# Side chains at the interface of an antibody and an ABM domain protein

The target is an ABM domain-containing protein from Bacillota, and the sequence shown may be one domain of it.

Target sequence: MAIRKEKFTMIKVAAQNNIKADKIDEFIAIAKNLVAETRKYDAGCVRYELLQDVKNPQLLTMLEEWDDQEALNNHLLSQHFKDAMATFAGYLEKPGEINLYKTLA

The site is largely helical, with acidic and polar residues beside a hydrophobic patch. The binder is an antibody Fv, made of a heavy and a light variable domain.

Starting design: VH: EVQLVQSGAEVKKPGASVKVSCKASGYTFTRYTIHWVRQAPGQGLEWIGGILPQSGETIYRRKFQGRVTMTADTSTSTVYMELSSLRSEDTAVYYCARLPGISLAYWGQGTLVTVSS VL: DVQVTQSPSSLSASVGDRVTITCRSSQSPQNPYLPNGVSWYLHKPGKAPQLLIYETSNRASGVPDRFSGSGSGTDFTLTISSLQPEDFATYYCMQFDYADTTFGQGTKVEIK

This is the structural model for those sequences.
């Protein structure tokens, strides 16, 4: 039986969150800790940046880049990600929008 | 090359526990989750759960929650699956398998666990 | 719970036939960080399962081009364009969604 290798593809993520106006500072504090933990511990994390929309301070985006789907899957299993997500649930005005991208150019 | 080598067949009585090992080689052990899948006689494949060896974090199918424990020993590149409170319907061939992506590309040879009175 | 149903449960076919197996999931993966799709496996008695198709339509390394996959949403298809004697086996689809990861019940392909 032949052993198979799968093709690996770099993954880019934009995770958009609409944060309650009175929770912005608290969200940012928690998200900064998530960024620090992710960069420190999550193998295959190429980029992990918290962005705030220049016109809408309630719109905060995590811009991410991962070596492959495994790296992203492993990040989602991490305690620091789970803890952050549990906390964030109370801060959102609506469910977050998460989009995955492959790089074409 | 990637290899997953499992421990040998086990015969157990109802109510006992079994612990099956899966020794990995040919890749960075801590980088990939290892999953367990079983097939009972005359039945299809059933996913049980998985573990990330880097952190010890696990995911289990709800049906097995409370009866299954998965652990990893990074010093020996070995994952273990322990199933407790065994019943006759737990008789199956148990496979470990490694993900890349969202698919199970690499499989162990299987371990027959027989539960009988 | 996610349920993944294959159709048919079994079939008989001759060498050279075109064979189509379908896989329907009760819902797409709920984790927004996962792509939609299924993987397809071939399983013969006494052997470990073998990955054929990943992420709906991509053939795994070394898999003959007579195997193809297609589909979207919750409906997926494995096609064998010209059945060969070595293709009699049981075929499974699988949807990955962490704790909701689920195999279909299997489709046994028998040579007539």
């Amino acid at each position: 039986m032949a052993i198979r290798k799968e093709k690996f593809t770099m993954i880019k993520v934009a995770a958009q969150n609409n944060i309650k106006a009175d929770k912005i500072d608290e969200f940012i504090a928690i998200a900064k800790n998530l960024v620090a933990e992710t960069r420190k511990y999550d193998a295959g994390c190429v980029r992990y940046e918290l962005l705030q929309d220049v016109k809408n301070p309630q719109l905060l985006t995590m811009l991410e880049e991962w070596d492959d789907q495994e790296a992203l899957n492993n990040h989602l299993l991490s305690q620091h990600f789970k803890d952050a997500m549990a906390t964030f649930a109370g801060y959102l005005e609506k469910p977050g929008e998460i989009n995955l991208y492959k790089t074409l150019a | 090359e990637v290899q997953l080598v499992q421990s040998g067949a086990e015969v157990k009585k109802p109510g006992a526990s079994v612990k099956v090992s899966c020794k990995a080689s040919g890749y960075t052990f801590t980088r990939y989750t290892i999953h367990w899948v079983r097939q009972a006689p005359g039945q299809g494949l059933e996913w049980i759960g998985g573990i990330l060896p880097q952190s010890g974090e696990t995911i289990y199918r709800r049906k097995f929650q409370g009866r299954v424990t998965m652990t990893a020993d990074t010093s020996t590149s070995t994952v273990y699956m322990e199933l407790s409170s065994l019943r006759s319907e737990d008789t199956a061939v148990y496979y470990c398998a490694r993900l890349p992506g969202i698919s199970l590309a690499y499989w162990g040879q299987g371990t027959l666990v027989t539960v009988s009175s | 719970d996610v349920q993944v149903t294959q159709s048919p449960s079994s079939l008989s076919a001759s060498v050279g036939d075109r064979v189509t197996i379908t896989c329907r999931s009760s819902q797409s993966p709920q984790n927004p960080y996962l792509p939609n799709g299924v993987s397809w496996y071939l399983h013969k008695p006494g052997k470990a399962p073998q990955l054929l198709i990943y992420e709906t339509s991509n053939r795994a390394s070394g898999v003959p081009d007579r195997f193809s996959g297609s589909g979207s949403g919750t409906d997926f298809t494995l096609t064998i364009s010209s059945l060969q004697p070595e293709d009699f086996a049981t075929y499974y689809c699988m949807q990955f969604d962490y704790a909701d990861t689920t195999f279909g019940q299997g489709t046994k392909v028998e040579i007539k």

Numbering is sequential along each chain. Binder residues are marked heavy or light, and the starting design is the first running best. All structures and binding effects come from computer modelling, and none has been measured.

## Heavy Arg31Val and light Tyr98Ser

Q: Is the candidate with heavy Arg31Val and light Tyr98Ser predicted to bind more tightly than the running best?

A: No, predicted binding is far weaker. Heavy Arg31, in CDR-H1, forms salt bridges with target Asp67 and Asp68. Light Tyr98, in CDR-L3, hydrogen-bonds to target Asn73 and lies against Leu76 and Leu77. Valine removes the charge and serine the ring, but the candidate has no reliable modelled complex, and the blame cannot be divided.

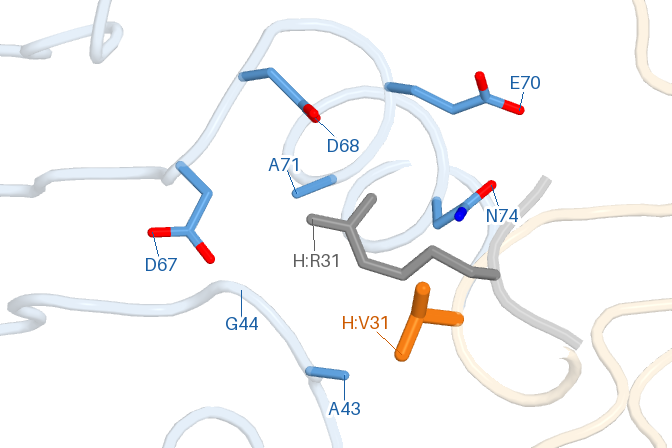
Heavy Arg31Val near target Asp67 and Asp68, with the old side chain gray, the new one orange and target residues blue. Throughout, dashed lines are the polar contacts of just the one model drawn; the discussion ignores those that don't recur across predictions.

## Light Ala60Tyr

Q: Would light Ala60Tyr outcompete the running best for the target?

A: Plausibly not; they are predicted to be evenly matched. The CDR-L2 alanine has no consistent contact, whereas tyrosine hydrogen-bonds to target Glu6, and light Tyr54 now meets target Phe8. A new hydrogen bond may gain little when it replaces bonds to water.

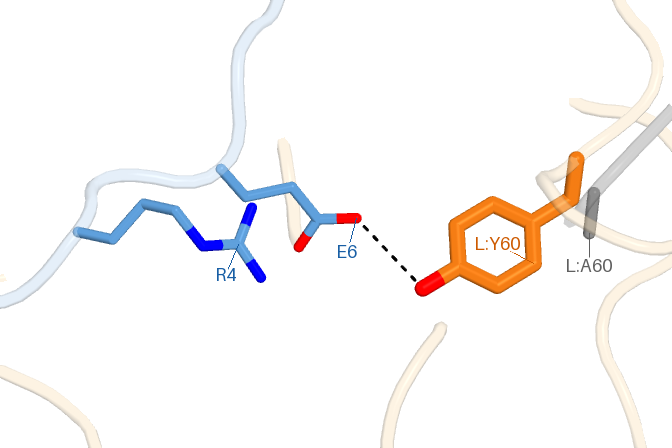
Light Ala60Tyr with target Arg4 and Glu6.

## Light Ser61Gly

Q: If the budget covers only changes that improve binding, does light Ser61Gly qualify?

A: It doesn't; predicted binding is flat. This CDR-L2 serine only grazes target Lys5, and glycine makes no lasting contact, so the hydroxyl appears to contribute little here.

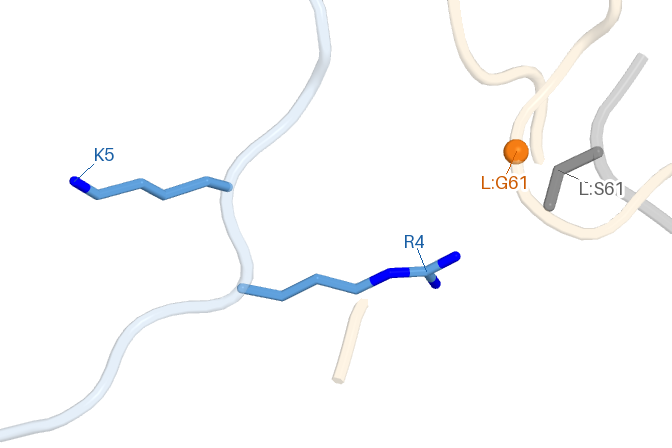
Light Ser61Gly with target Arg4 and Lys5.

## Light Leu34Ser

Q: What does light Leu34Ser do to predicted affinity?

A: It lowers it. The CDR-L1 leucine only brushes target Gln69 and Asn73, which hardly explains the loss, and the serine candidate cannot be placed with confidence. Leucine's bulk may help to shape the loop.

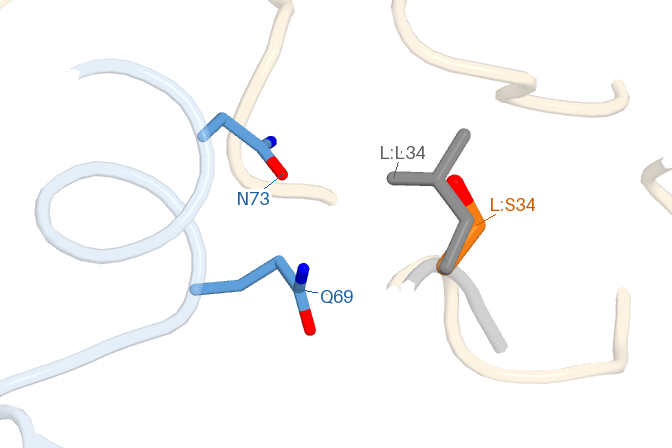
Light Leu34Ser with target Gln69 and Asn73.

## Light Tyr33Val

Q: Does light Tyr33Val leave predicted binding better or worse than the running best?

A: Worse. This CDR-L1 tyrosine nestles among target Val13, Leu72, Leu76, Phe81 and Ile98, with a backbone hydrogen bond to Gln69. Valine's contacts are uncertain, but although it is hydrophobic, it is probably too short to cover that patch.

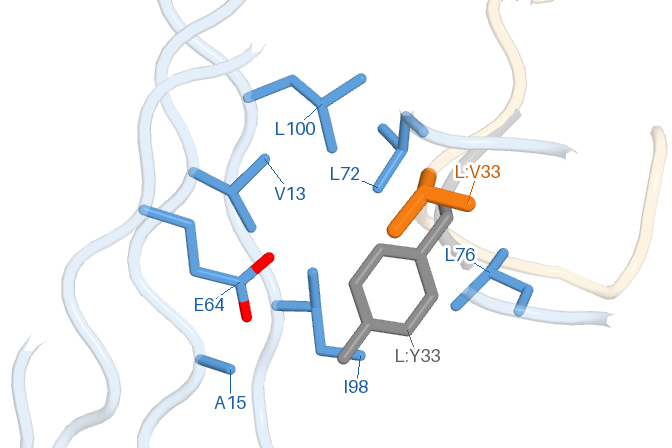
Light Tyr33Val with target Val13, Leu72, Leu76 and Ile98.

## Heavy Leu99Asp and light Tyr54Asn

Q: Do heavy Leu99Asp and light Tyr54Asn together tighten binding?

A: No, modelled binding is weaker, and no dependable arrangement emerges. Heavy Leu99, in CDR-H3, lightly touches target Glu70, as framework light Tyr54 does target Lys7. Aspartate could repel that glutamate, but losing the light-chain ring could also matter.

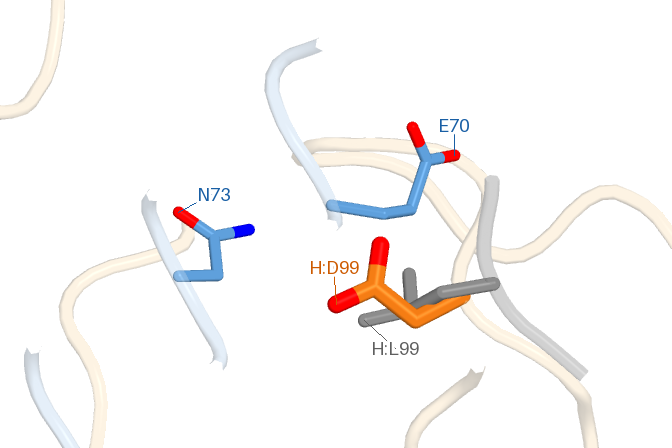
Heavy Leu99Asp with target Glu70 and Asn73.

## Heavy Arg31His

Q: Would heavy Arg31His outcompete the running best?

A: No, it is predicted to lose, and its placement is uncertain. Histidine is shorter than arginine and mostly uncharged at neutral pH, so it probably cannot sustain the salt bridges to target Asp67 and Asp68. The same reasoning fits the earlier valine.

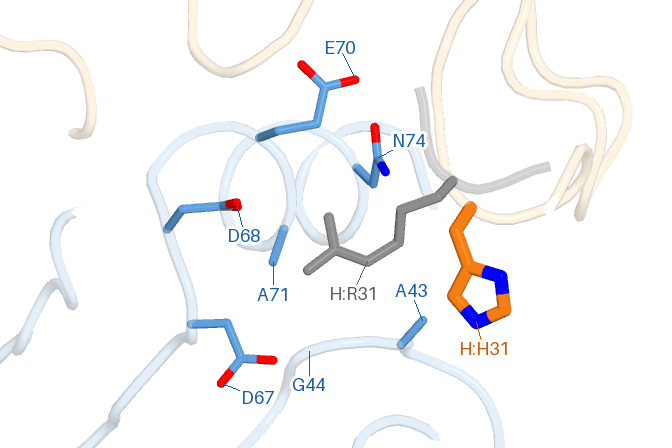
Heavy Arg31His with target Asp67, Asp68 and Asn74.

## Heavy Gly101Ser and light Asn31Tyr

Q: Does heavy Gly101Ser with light Asn31Tyr qualify as an improvement?

A: It doesn't; predicted binding falls sharply, leaving no trustworthy complex. Heavy Gly101, in CDR-H3, hydrogen-bonds through its backbone to target Asn73, while light Asn31, in CDR-L1, skims target Leu76. Both replacements add bulk, and either might crowd the interface.

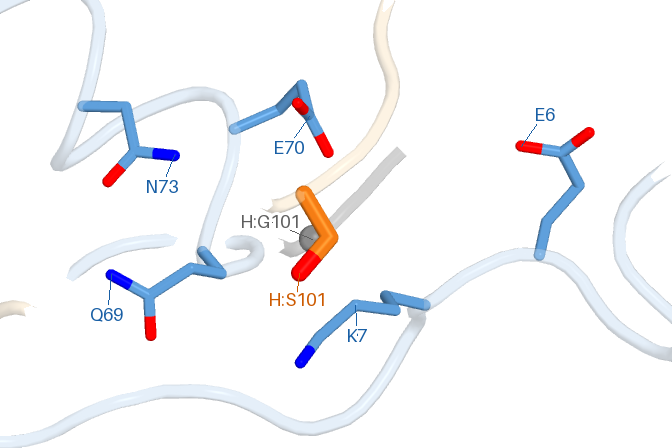
Heavy Gly101Ser with target Gln69, Glu70 and Asn73.

## Heavy Ser55Arg

Q: What does heavy Ser55Arg do to predicted affinity?

A: It raises it, and this candidate becomes the running best. The CDR-H2 serine has no regular partner, while the longer arginine rests against target Tyr41, whose ring suits a flat, positive group. The binder also shifts: heavy Glu57 trades its salt bridge with target Lys82 for contact with Ser78, and light Tyr54 and Glu55 meet target Lys5. The gain may therefore extend beyond the arginine's own contact.

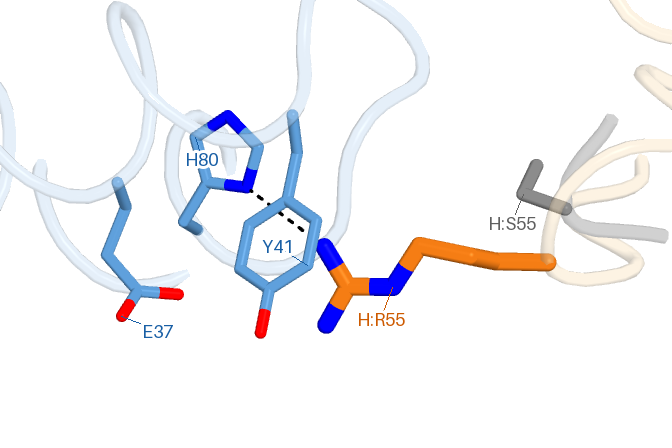
Heavy Ser55Arg with target Glu37, Tyr41 and His80.

## Heavy Pro100Thr

Q: Is predicted binding better or worse with heavy Pro100Thr?

A: Better, and the change is carried forward. Both residues contact target Ile3 from CDR-H3, so that contact does not explain the gain. Light Ser61 reaches target Ala2, while the light-chain contacts with target Lys5 disappear, as does a backbone hydrogen bond from heavy Thr33 to target Glu70. Removing proline's constraint may let the loop settle more favorably.

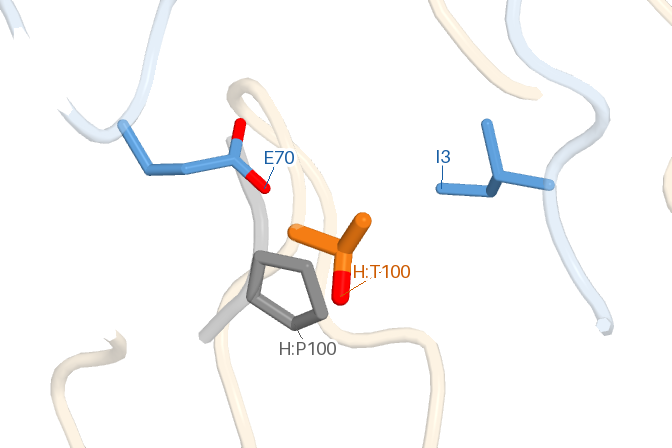
Heavy Pro100Thr with target Ile3 and Glu70.

## Heavy Glu57Asp

Q: Does the heavy Glu57Asp candidate bind more tightly than the running best?

A: No, computed binding is essentially unchanged. The CDR-H2 glutamate lies against target Leu77. The shorter aspartate keeps that contact, adds target Ser78 and hydrogen-bonds to the backbone of Gln79. These additions bring no clear advantage, so glutamate stays.

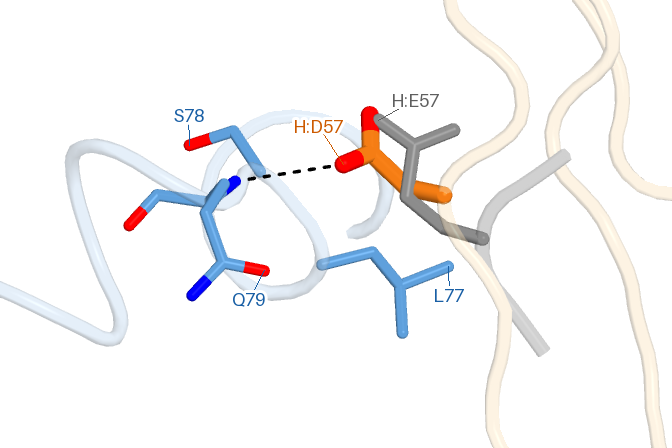
Heavy Glu57Asp with target Leu77, Ser78 and Gln79.

## Heavy Arg55Tyr and light Ser61Met

Q: Would heavy Arg55Tyr with light Ser61Met outcompete the running best?

A: Plausibly not; the predictions are about level. Heavy Arg55 by now only grazes target Tyr41 and His80. Tyrosine hydrogen-bonds to target Asp42 and the Tyr41 backbone, and touches Ser78. Light Met61 keeps serine's contacts with target Ala2 and adds Met1, while heavy Glu57 regains its salt bridge to target Lys82. The richer contacts do not explain the tie, and neither change is kept.

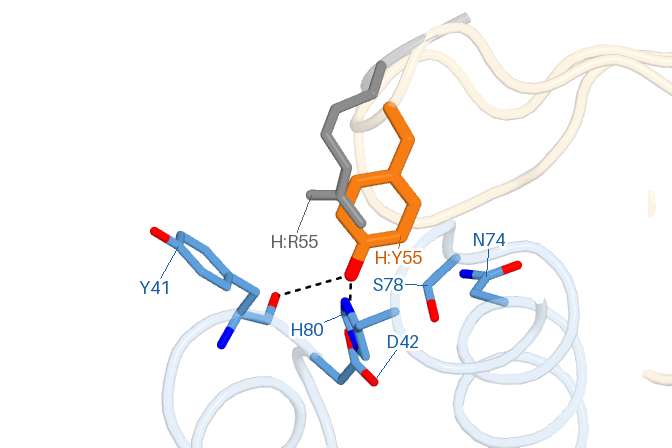
Heavy Arg55Tyr with target Tyr41, Asp42 and Ser78.

## Heavy Ala105Gly

Q: Does heavy Ala105Gly earn a place in a budget reserved for tighter binders?

A: It doesn't; predicted binding is flat. The CDR-H3 alanine sits against target Ile3, while glycine only brushes Ala2 and Ile3. The methyl group appears dispensable.

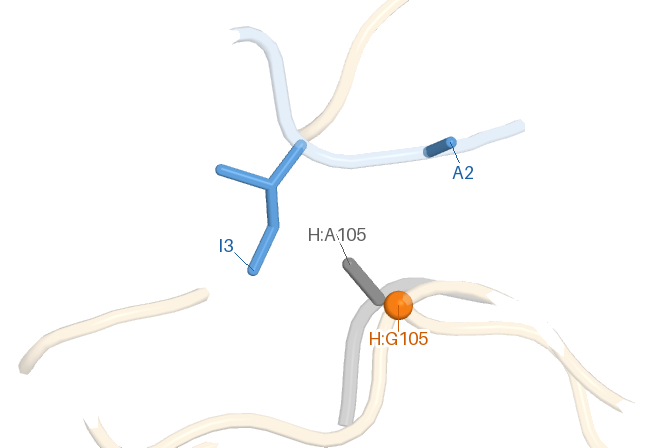
Heavy Ala105Gly with target Ala2 and Ile3.

## Heavy Thr33Ile and heavy Glu57Asp

Q: What do heavy Thr33Ile and Glu57Asp together do to predicted affinity?

A: They raise it, and both enter the running best. In CDR-H1, threonine scarcely reaches target Asn74 and Leu77, whereas isoleucine presses against Asn73 and Leu77. Heavy Asp57 repeats its earlier contacts, and the heavy Thr58 backbone gains a hydrogen bond to target Lys82, though light Tyr33 loses its bond to target Gln69. Since the aspartate alone is neutral, isoleucine's hydrophobic packing probably supplies the gain, possibly with the aspartate's help.

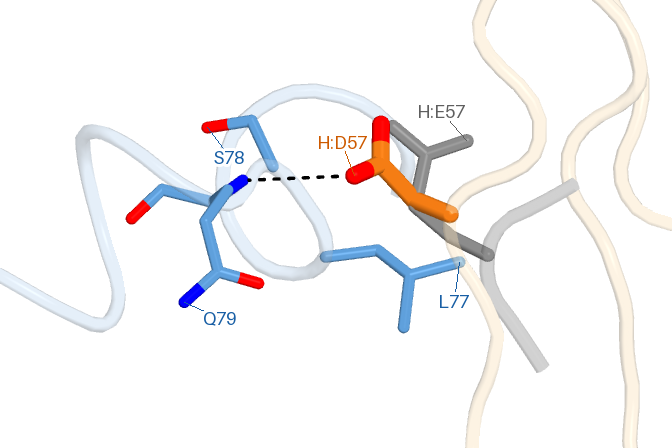
Heavy Glu57Asp beside target Leu77, Ser78 and Gln79.

## Light Tyr98Asn

Q: Does light Tyr98Asn leave binding better or worse?

A: Neither; predicted binding is about equal, and tyrosine stays. Tyrosine hydrogen-bonds to the backbone of target Asn73 and covers Leu76 and Leu77. Asparagine holds no stable contact, though heavy Ile102 now meets target Gln69. The ring seems to be worth less than its contacts suggest.

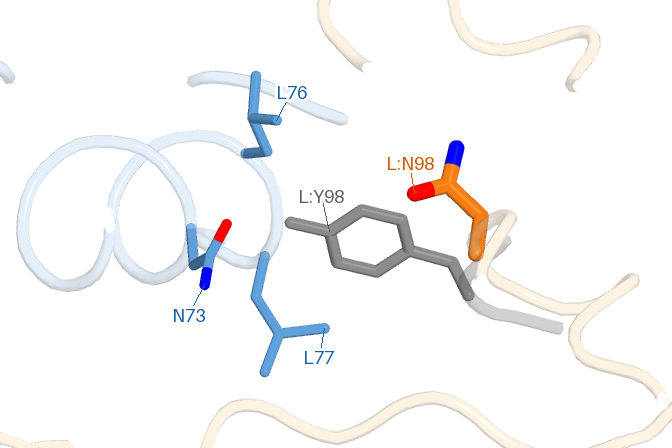
Light Tyr98Asn with target Asn73, Leu76 and Leu77.

## Heavy Thr100Pro

Q: Does heavy Thr100Pro give tighter binding than the running best?

A: No, predicted binding is far weaker. Threonine contacts target Ile3, but the restored proline meets Phe8 instead. Heavy Ala105 also loses target Ile3, heavy Tyr106 loses a hydrogen bond to the target's Ala2 backbone, and heavy Ile33 leaves target Asn73. Proline's rigidity plausibly disturbs the fit well beyond its own position.

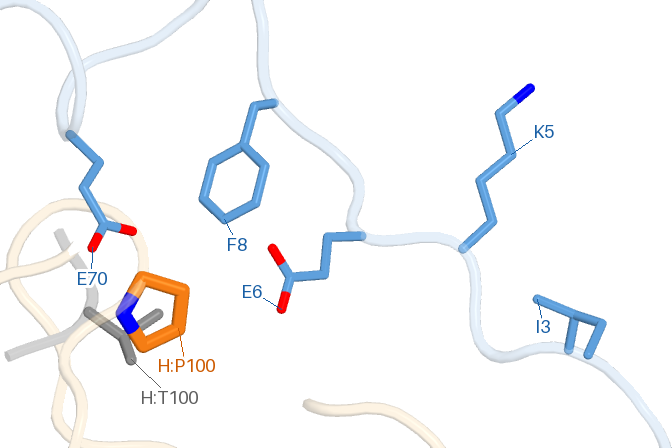
Heavy Thr100Pro with target Ile3, Phe8 and Glu70.

## Heavy Tyr32Arg

Q: Would heavy Tyr32Arg outcompete the running best?

A: No, it is predicted to lose by a wide margin. The CDR-H1 tyrosine leans on target Glu70. Arginine keeps that contact and forms salt bridges with target Asp68 and Glu70, but the binder shifts. Heavy Asp57 loses target Ser78 and Gln79, and heavy Ile59 loses target Leu77. The local charge match apparently costs too much in CDR-H2.

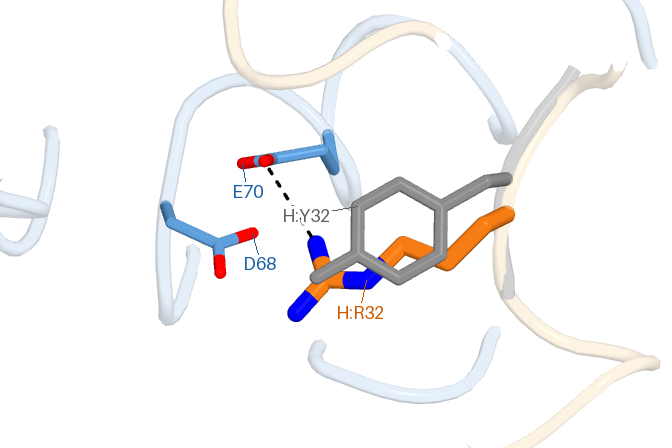
Heavy Tyr32Arg with target Asp68 and Glu70.

## Light Tyr98Thr

Q: If only improved binding counts, does light Tyr98Thr qualify?

A: It qualifies; predicted binding goes up, and the change is kept. Threonine gives up tyrosine's hydrogen bond to target Asn73 but still contacts Leu76 and Leu77. Heavy Leu99, heavy Ile102 and light Leu34 gain contacts with target Asn73, Gln69 and Leu76, respectively. A compact side chain may let these neighbors approach, while its methyl group, absent from asparagine and serine, suits the leucines.

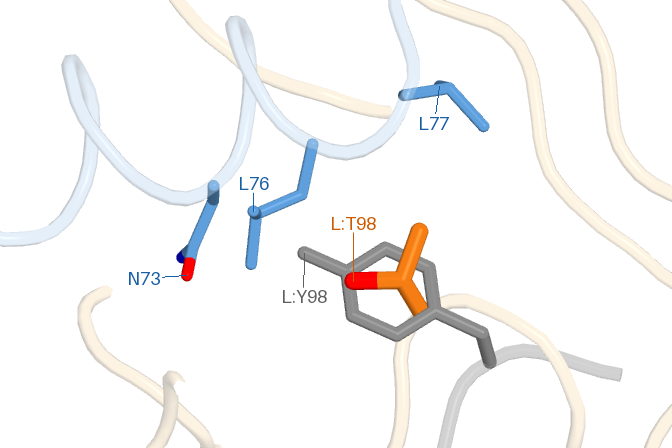
Light Tyr98Thr with target Asn73, Leu76 and Leu77.

## The resulting design

The overall best carries heavy Thr33Ile, Ser55Arg, Glu57Asp and Pro100Thr, plus light Tyr98Thr. It is predicted to bind far better than the start, and its interface is modelled with confidence.

Final design: VH: EVQLVQSGAEVKKPGASVKVSCKASGYTFTRYIIHWVRQAPGQGLEWIGGILPQRGDTIYRRKFQGRVTMTADTSTSTVYMELSSLRSEDTAVYYCARLTGISLAYWGQGTLVTVSS VL: DVQVTQSPSSLSASVGDRVTITCRSSQSPQNPYLPNGVSWYLHKPGKAPQLLIYETSNRASGVPDRFSGSGSGTDFTLTISSLQPEDFATYYCMQFDTADTTFGQGTKVEIK

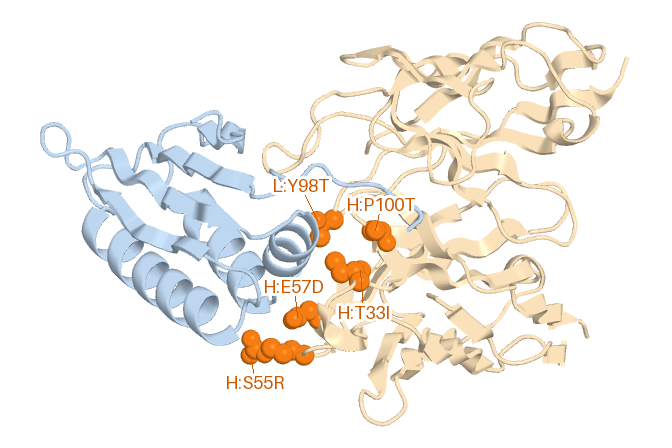
The whole final complex, with the target pale blue, the binder pale orange and side chains that differ from the start as orange spheres.

## What this target wants from a binder

The predictions favor a large aromatic at light 33 for the hydrophobic patch around target Val13, Leu76, Phe81 and Ile98, with leucine beside it at light 34. At the acidic edge, they favor heavy Arg31 against target Asp68 and heavy Tyr32 against target Glu70.

Along target Asn73, Leu76 and Leu77, branched side chains fare best: isoleucine at heavy 33, tested together with heavy Asp57, and threonine at light 98. Heavy 55 benefits from a side chain long enough to reach target Tyr41, and heavy 100 from threonine beside target Ile3.

The predictions argue against proline at heavy 100, arginine at heavy 32, removing the charge at heavy 31, and shrinking light 33 or 34. Heavy Leu99 and Gly101 are prudent to keep, although their replacements appear only in paired changes. Extra hydrogen bonds and salt bridges alone do not ensure better predicted binding, so each is best judged by what happens to the rest of the interface.